User: What is the target?

Model: It is the cell division protein ZapA from a Bacteroidales bacterium, possibly just one domain of it. The site combines helical surface with neighbouring strands and loops.

User: The target sequence is: MKQRITIRIAGKEFELDVDAASEEKIRAAVKRINQRIFEKSSGYPMVPRDEILSMILLEEEVRLVEFETLRDKEKEKLLQQLHTLDERLGEYLIGR

The starting binder, a nanobody numbered sequentially along its chain, is: EVQLVESGGGLVQAGGSLRLSCVASGIDIEDSLLAWYRQPPGNERDWVATIHEDNIAYADSVKGRFTVSRDNAKNTLYLQMNSLEPEDTATYYCWDFWNEIWGQGTLVTVSS

This is the structural model for those sequences.
Amino acid sequence: MKQRITIRIAGKEFELDVDAASEEKIRAAVKRINQRIFEKSSGYPMVPRDEILSMILLEEEVRLVEFETLRDKEKEKLLQQLHTLDERLGEYLIGR
Amino acid sequence: EVQLVESGGGLVQAGGSLRLSCVASGIDIEDSLLAWYRQPPGNERDWVATIHEDNIAYADSVKGRFTVSRDNAKNTLYLQMNSLEPEDTATYYCWDFWNEIWGQGTLVTVSS
């Protein structure tokens, strides 16, 4: 079920149509974005707003790339373990 | 329209204390990312402190001497300045990060 919500990022309001199941995650993400803006602007207080936002966007994209890389490696490892288990079960059943 | 108005500046002796106010209109300071900056005579504007929700960050030069607070009912941001030094002499500005709006400033002069 879709719900229309209002969120605020960097002082600007946005209206979104979201799945009800996703609303809590979206609100948590908004809070984290605004927290990152606070941290970055405090660490680089002479840097303009648009550059602060660009730095945050870059950092989050790098984290996403790293997460996707790790996830792909773990999935590959799991698939190899499942193939090995399947072979061992087949050998056991034939040997019976 | 968003406006920020600073007040409370003046002449104070070294070692003294002063409290600055920044009254906001057109925004709700409770949810705003607000900051104090200062500009010493003939120099560039320097950062003093930033506040958002329950998080406050201070420049090293003022940490332990300056305290930021809010009164949400009055929509007012405060800067309590203790143990003032001549190096604290500056025009103090409040800043709204979301709207990129400066106040007009209030002058603080610390005499030795």

How are the variants judged?

Model: Each is compared with the parent, the best design so far. All structures, and all gains or losses in binding, are computed rather than measured.

User: In the binder's CDR3, Phe97 rests on the target's Ile37, Ser41, Arg49 and Ile52. Trp98 touches Ala10, Gly11 and Ile37, and its backbone hydrogen-bonds to Arg49. Would Phe97Trp with Trp98Ala be predicted to mature affinity?

Model: Yes, predicted affinity improves, and this variant becomes the parent. Trp97 meets the target's Ala10, Ile37, Arg49 and Leu53 and hydrogen-bonds to Ser41, while Ala98 only grazes the surface. The binder's Asp31 gains a backbone hydrogen bond with target Gly11. One large ring may fit here better than two, but neither mutation can take the credit alone.

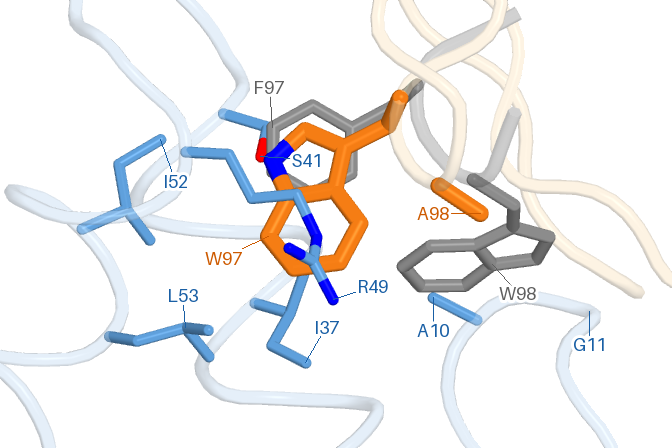
Phe97Trp and Trp98Ala near target Ala10, Ile37, Ser41 and Arg49, with old side chains gray, new ones orange and target residues blue. Only one of the repeated predictions is pictured each time, with dashes for its possible hydrogen bonds; a bond that most other predictions lack is treated as absent in the text.

User: In CDR2, Thr50 and Asn55 both touch the target's Phe38, and they hydrogen-bond to its Ser41 backbone and Gln35 respectively. What is Thr50Ala with Asn55His likely to do to binding?

Model: Likely nothing, so the parent stays. Both new residues still touch Phe38. The hydrogen bonds disappear, which suggests they are dispensable or offset by small shifts elsewhere.

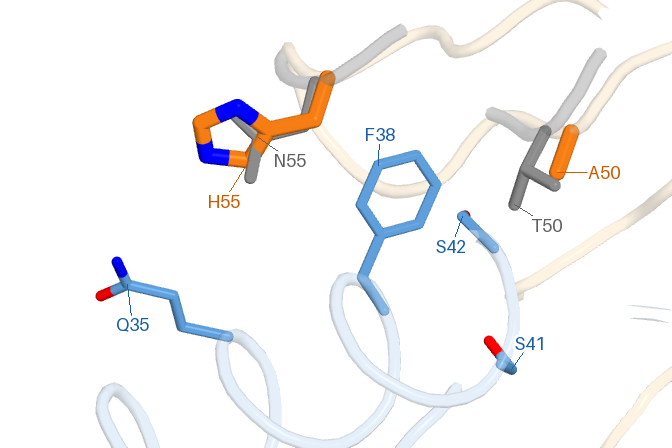
Thr50Ala and Asn55His beside target Gln35, Phe38 and Ser41.

User: His52, also in CDR2, lies against the target's Ala10 and Asn34. What happens to predicted affinity with His52Phe?

Model: It holds steady. Phe52 keeps those partners and reaches target Phe38, but the binder's Leu33 loses touch with Phe38, so one contact may simply replace another.

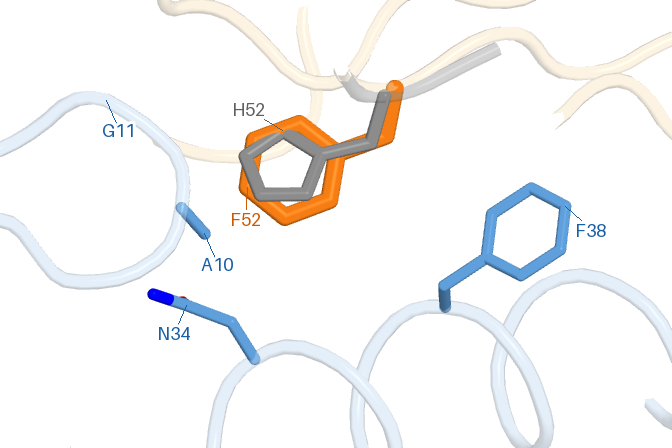
His52Phe with target Ala10, Asn34 and Phe38.

User: Asp31 in CDR1 has a salt bridge to the target's Arg8, plus that backbone bond to Gly11. True or false: Asp31Glu is expected to cost some binding.

Model: False; predicted binding is retained. Glu31 makes the same interactions, probably because flexible Arg8 can meet an acid of either length. With no gain, Asp31 stays.

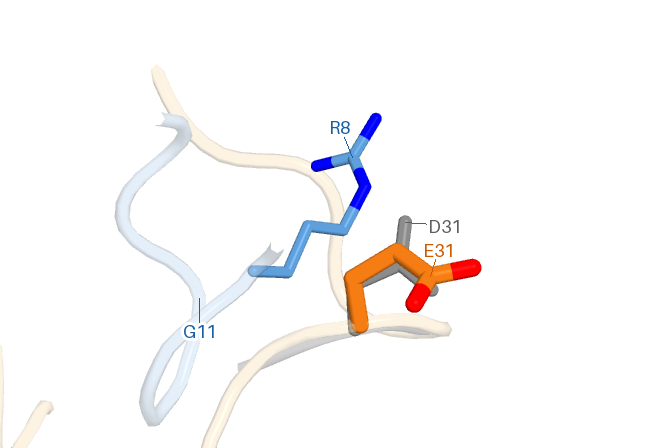
Asp31Glu next to target Arg8 and Gly11.

User: The binder's Ile51 just brushes target Phe38, while Trp97 sits among Ala10, Ile37, Ser41, Arg49 and Leu53. Would you keep or drop Ile51Met with Trp97Gln?

Model: Drop it; predicted binding suffers badly. No reliable pose emerges, so new contacts cannot be described. Replacing a large ring with a polar amide on a mostly hydrophobic patch is the likelier cause, though Ile51Met may contribute.

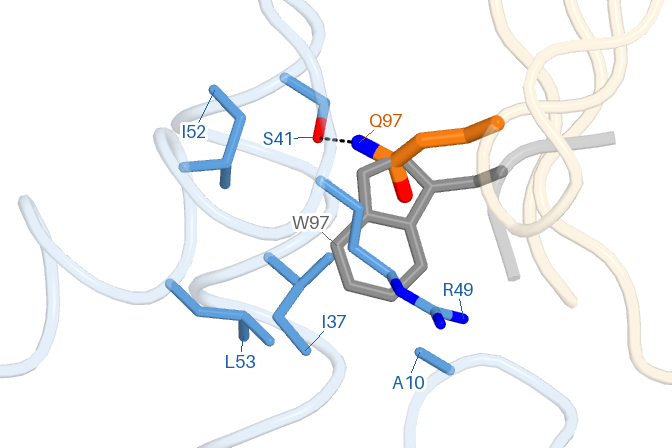
Trp97Gln among target Ala10, Ile37, Ser41, Arg49, Ile52 and Leu53.

User: The parent's Asn55 hydrogen-bonds to target Gln35 and touches Phe38. In what direction, if any, would Asn55Lys move predicted binding?

Model: It stays put, and so does the parent. Lys55 lies along both residues without the hydrogen bond, again suggesting that this bond matters little.

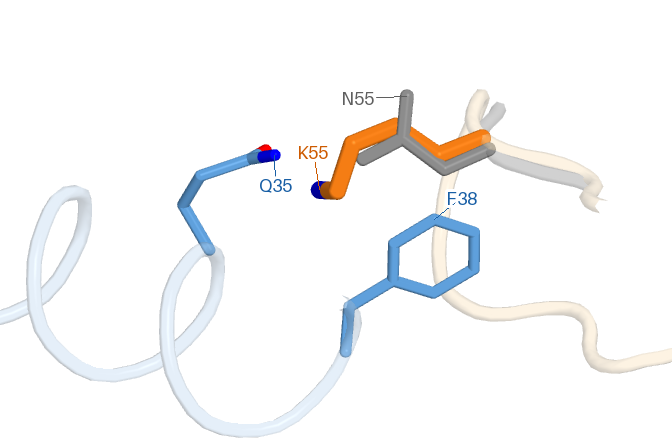
Asn55Lys beside target Gln35 and Phe38.

User: Leu33 in CDR1 nestles against the target's Ala10, Ile37, Phe38 and Ser41. Would Leu33Phe count as affinity-maturing in the predictions?

Model: No, predicted affinity stays flat. Phe33 still covers Ala10, Ile37 and Phe38, though the Ser41 contact and the bond from binder Asp31 to target Gly11 are lost. The patch seems to accept a nonpolar ring without rewarding it.

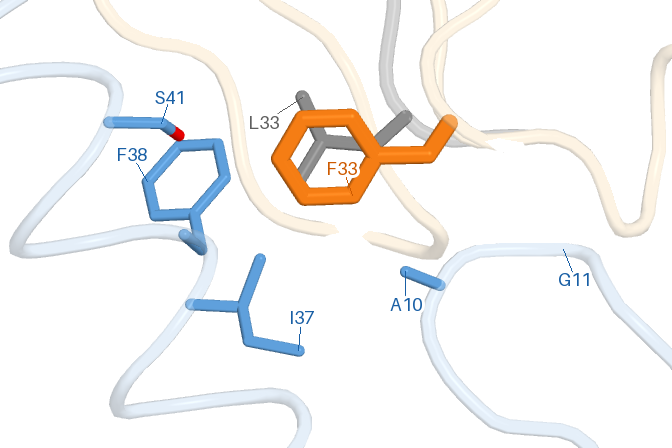
Leu33Phe against target Ala10, Ile37, Phe38 and Ser41.

User: Starting from that same leucine and its contacts, what is Leu33Arg likely to do to binding?

Model: Likely diminish it greatly, so Leu33 stays. The variant cannot be placed on the target with confidence. Presumably a charged group is costly to bury against the target's nonpolar Ala10, Ile37 and Phe38.

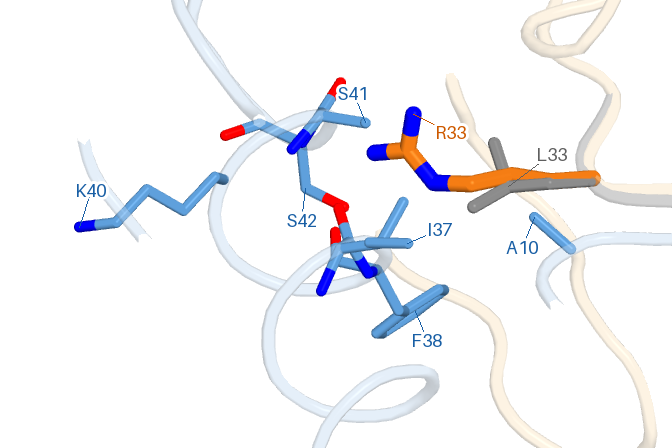
Leu33Arg, laid onto the parent's pose, near target Ala10, Ile37, Phe38 and Ser41.

User: Glu100 in CDR3 leans on the target's Arg49 and hydrogen-bonds to its backbone. What happens to predicted affinity when Glu100Asp is introduced?

Model: It rises, making this the new parent. Asp100 still touches Arg49, without the hydrogen bond. The binder's Trp95 now contacts Arg49 too, Trp97 bonds to it through the backbone, and framework Tyr37 hydrogen-bonds to the backbone of target Pro45. The shorter acid may let CDR3 settle more closely around the arginine.

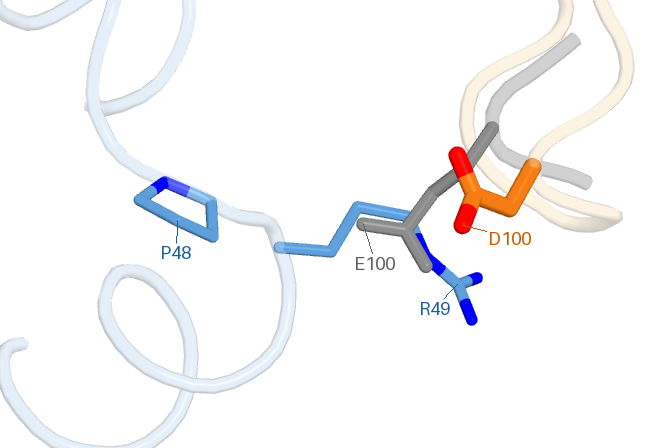
Glu100Asp by target Pro48 and Arg49.

User: In this parent, Leu33 touches target Ala10, Ile37 and Phe38 and shares a backbone hydrogen bond with Ala10. True or false: Leu33Tyr is expected to cost some binding.

Model: True, much predicted binding is lost, and the mutation is discarded. Tyr33 touches the same residues, but its backbone bond to Ala10 goes, as does the one from binder Asp31 to target Gly11. Phenylalanine also lost the Gly11 bond and was tolerated, so the hydroxyl's bulk or polarity may be responsible, although the parents differ.

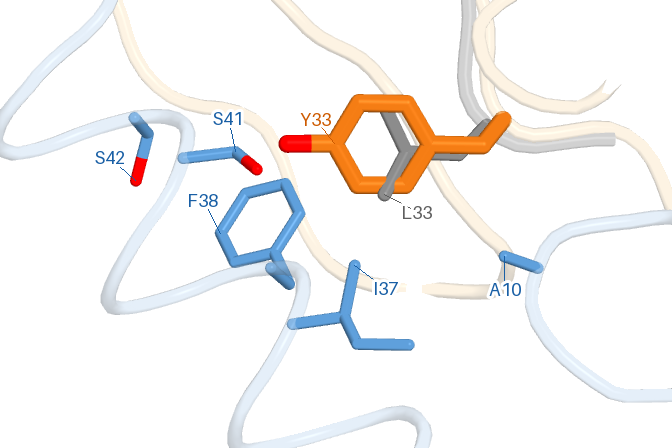
Leu33Tyr against target Ala10, Ile37, Phe38 and Ser41.

User: Ile56 in CDR2 only skims the target's Phe38. Would you keep or drop Ile56Tyr?

Model: Either way; predicted binding doesn't shift, and the parent stands. Tyr56 is just as peripheral, so its ring probably has little to grip.

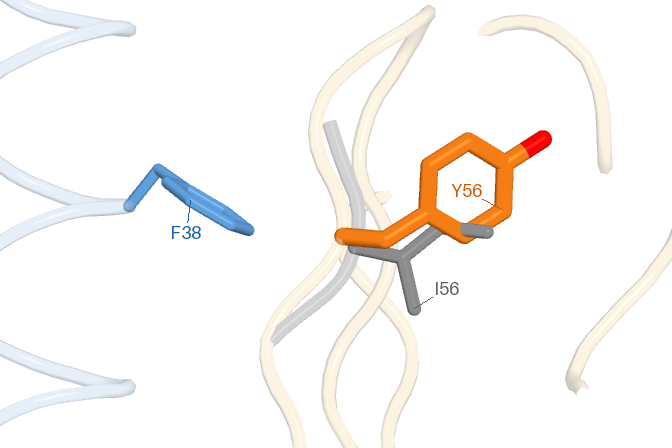
Ile56Tyr near target Phe38.

User: Trp97 contacts the target's Ala10, Ile37, Arg49 and Leu53, with hydrogen bonds to Ser41 and, through its backbone, Arg49. Which way, if any, would Trp97Phe move predicted binding?

Model: Upward, and this variant becomes the parent. Phe97 gives up Ala10 and the Ser41 hydrogen bond, but fits against Ile37, Ser41, Arg49, Ile52 and Leu53 and keeps the backbone bond. The smaller ring may seat better between the helices. Since this restores the starting residue, the earlier paired gain may owe more to Trp98Ala, though that mutation is not tested alone.

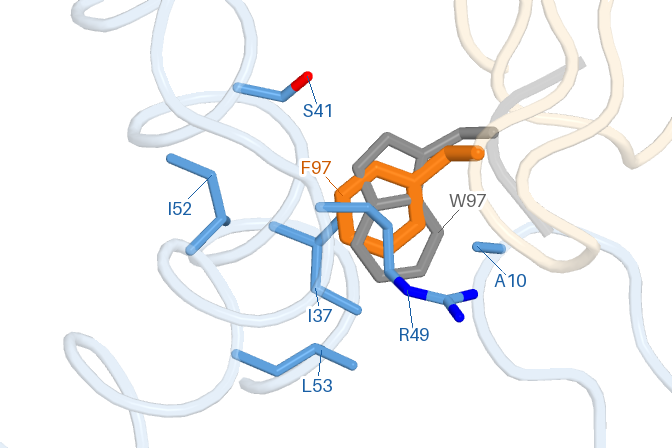
Trp97Phe among target Ile37, Ser41, Arg49, Ile52 and Leu53.

User: Ala57 in CDR2 makes only slight contact with the target's Phe38 and Ser42. Would Ala57Val be predicted to mature affinity?

Model: No, predicted affinity is level, so Ala57 remains. Val57 presses more fully on both, and the binder's Thr50 and His52 gain contacts nearby. The contacts don't explain why this brings no benefit.

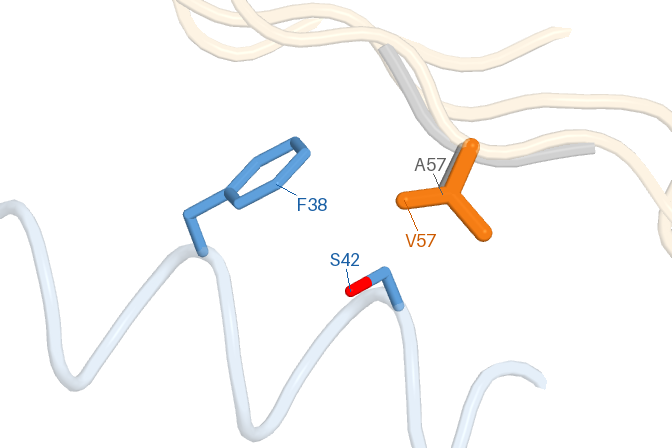
Ala57Val beside target Phe38 and Ser42.

User: The binder's Ser32 hardly reaches target Ala10 and Gly11, and its Asn99 grazes Lys12 and Arg49. What is Ser32Ala with Asn99Thr likely to do to binding?

Model: Likely nothing. Ala32 and Thr99 remain at the fringe, which probably explains the tolerance, even though binder Leu33 loses its backbone bond to target Ala10.

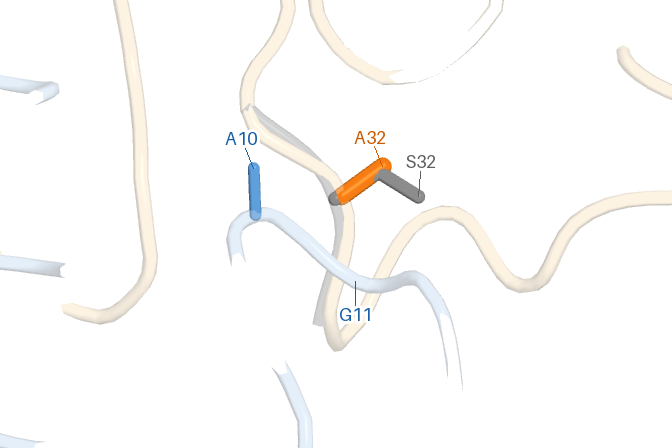
Ser32Ala near target Ala10 and Gly11.

User: The parent's His52 now touches only the target's Asn34. What happens to predicted affinity with His52Gln?

Model: It is essentially unchanged. Gln52 switches to target Phe38, while binder Leu33 trades Ala10 for Ser41. With histidine, phenylalanine and glutamine all tolerated, position 52 seems undemanding.

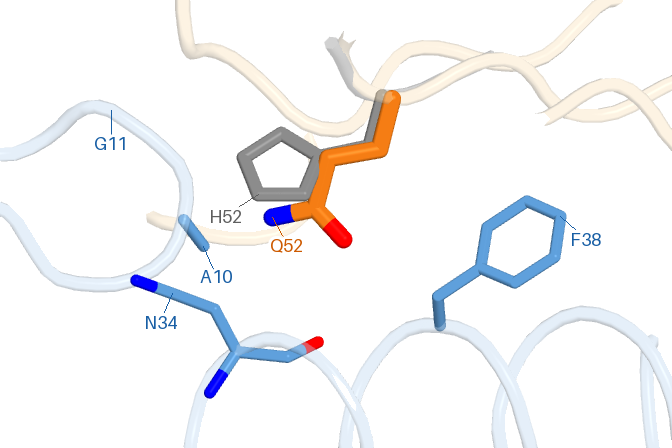
His52Gln with target Ala10, Asn34 and Phe38.

User: Here Asn55 rests only on the target's Phe38. True or false: Asn55Leu is expected to cost some binding.

Model: False; predicted binding is preserved, and the parent is unchanged. Leu55 lies on Phe38 too. Polar, charged and hydrophobic residues fare alike here, perhaps because the position is partly exposed to water.

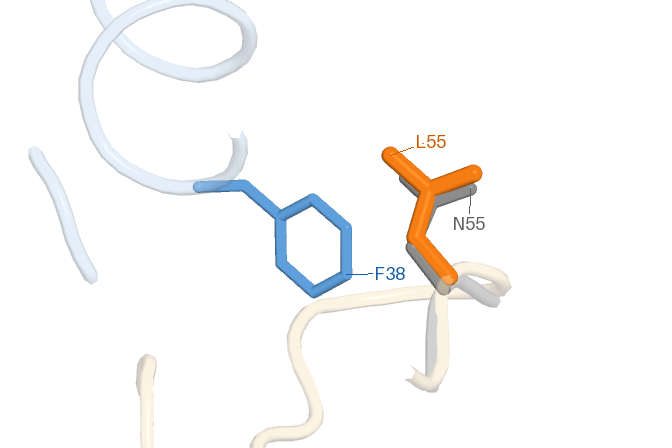
Asn55Leu against target Phe38.

User: Which design comes out best overall?

Model: The one carrying Trp98Ala and Glu100Asp, with Phe97 restored. It is predicted to bind far better than the start, and its modelled interface is moderately confident.

Its sequence is: EVQLVESGGGLVQAGGSLRLSCVASGIDIEDSLLAWYRQPPGNERDWVATIHEDNIAYADSVKGRFTVSRDNAKNTLYLQMNSLEPEDTATYYCWDFANDIWGQGTLVTVSS

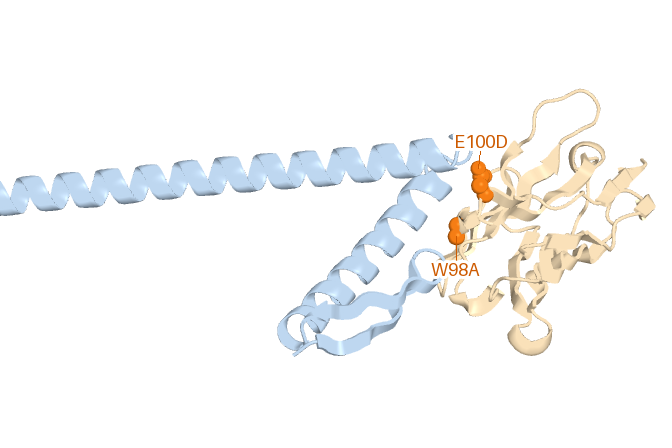
The final complex, with the target pale blue, the binder pale orange and side chains that differ from the start as orange spheres.

User: What does this target want from a binder?

Model: The predictions favor nonpolar side chains at binder positions 33 and 97. Leucine or phenylalanine at 33 covers the target's Ala10, Ile37 and Phe38. At 97, phenylalanine is preferred to tryptophan against Ile37, Arg49, Ile52 and Leu53. Beside it, they favor a small alanine at 98 and aspartate over glutamate at 100, with CDR3 gathered around target Arg49.

An acid of either length at binder position 31 pairs with target Arg8. Framework Tyr37 and Trp47 meet target Pro45, though neither is varied. The CDR2 positions around target Phe38 tolerate several substitutions but show no predicted gain from extra bulk. The predictions argue against arginine or tyrosine at 33 and, less certainly, against trading the ring at 97 for a polar side chain.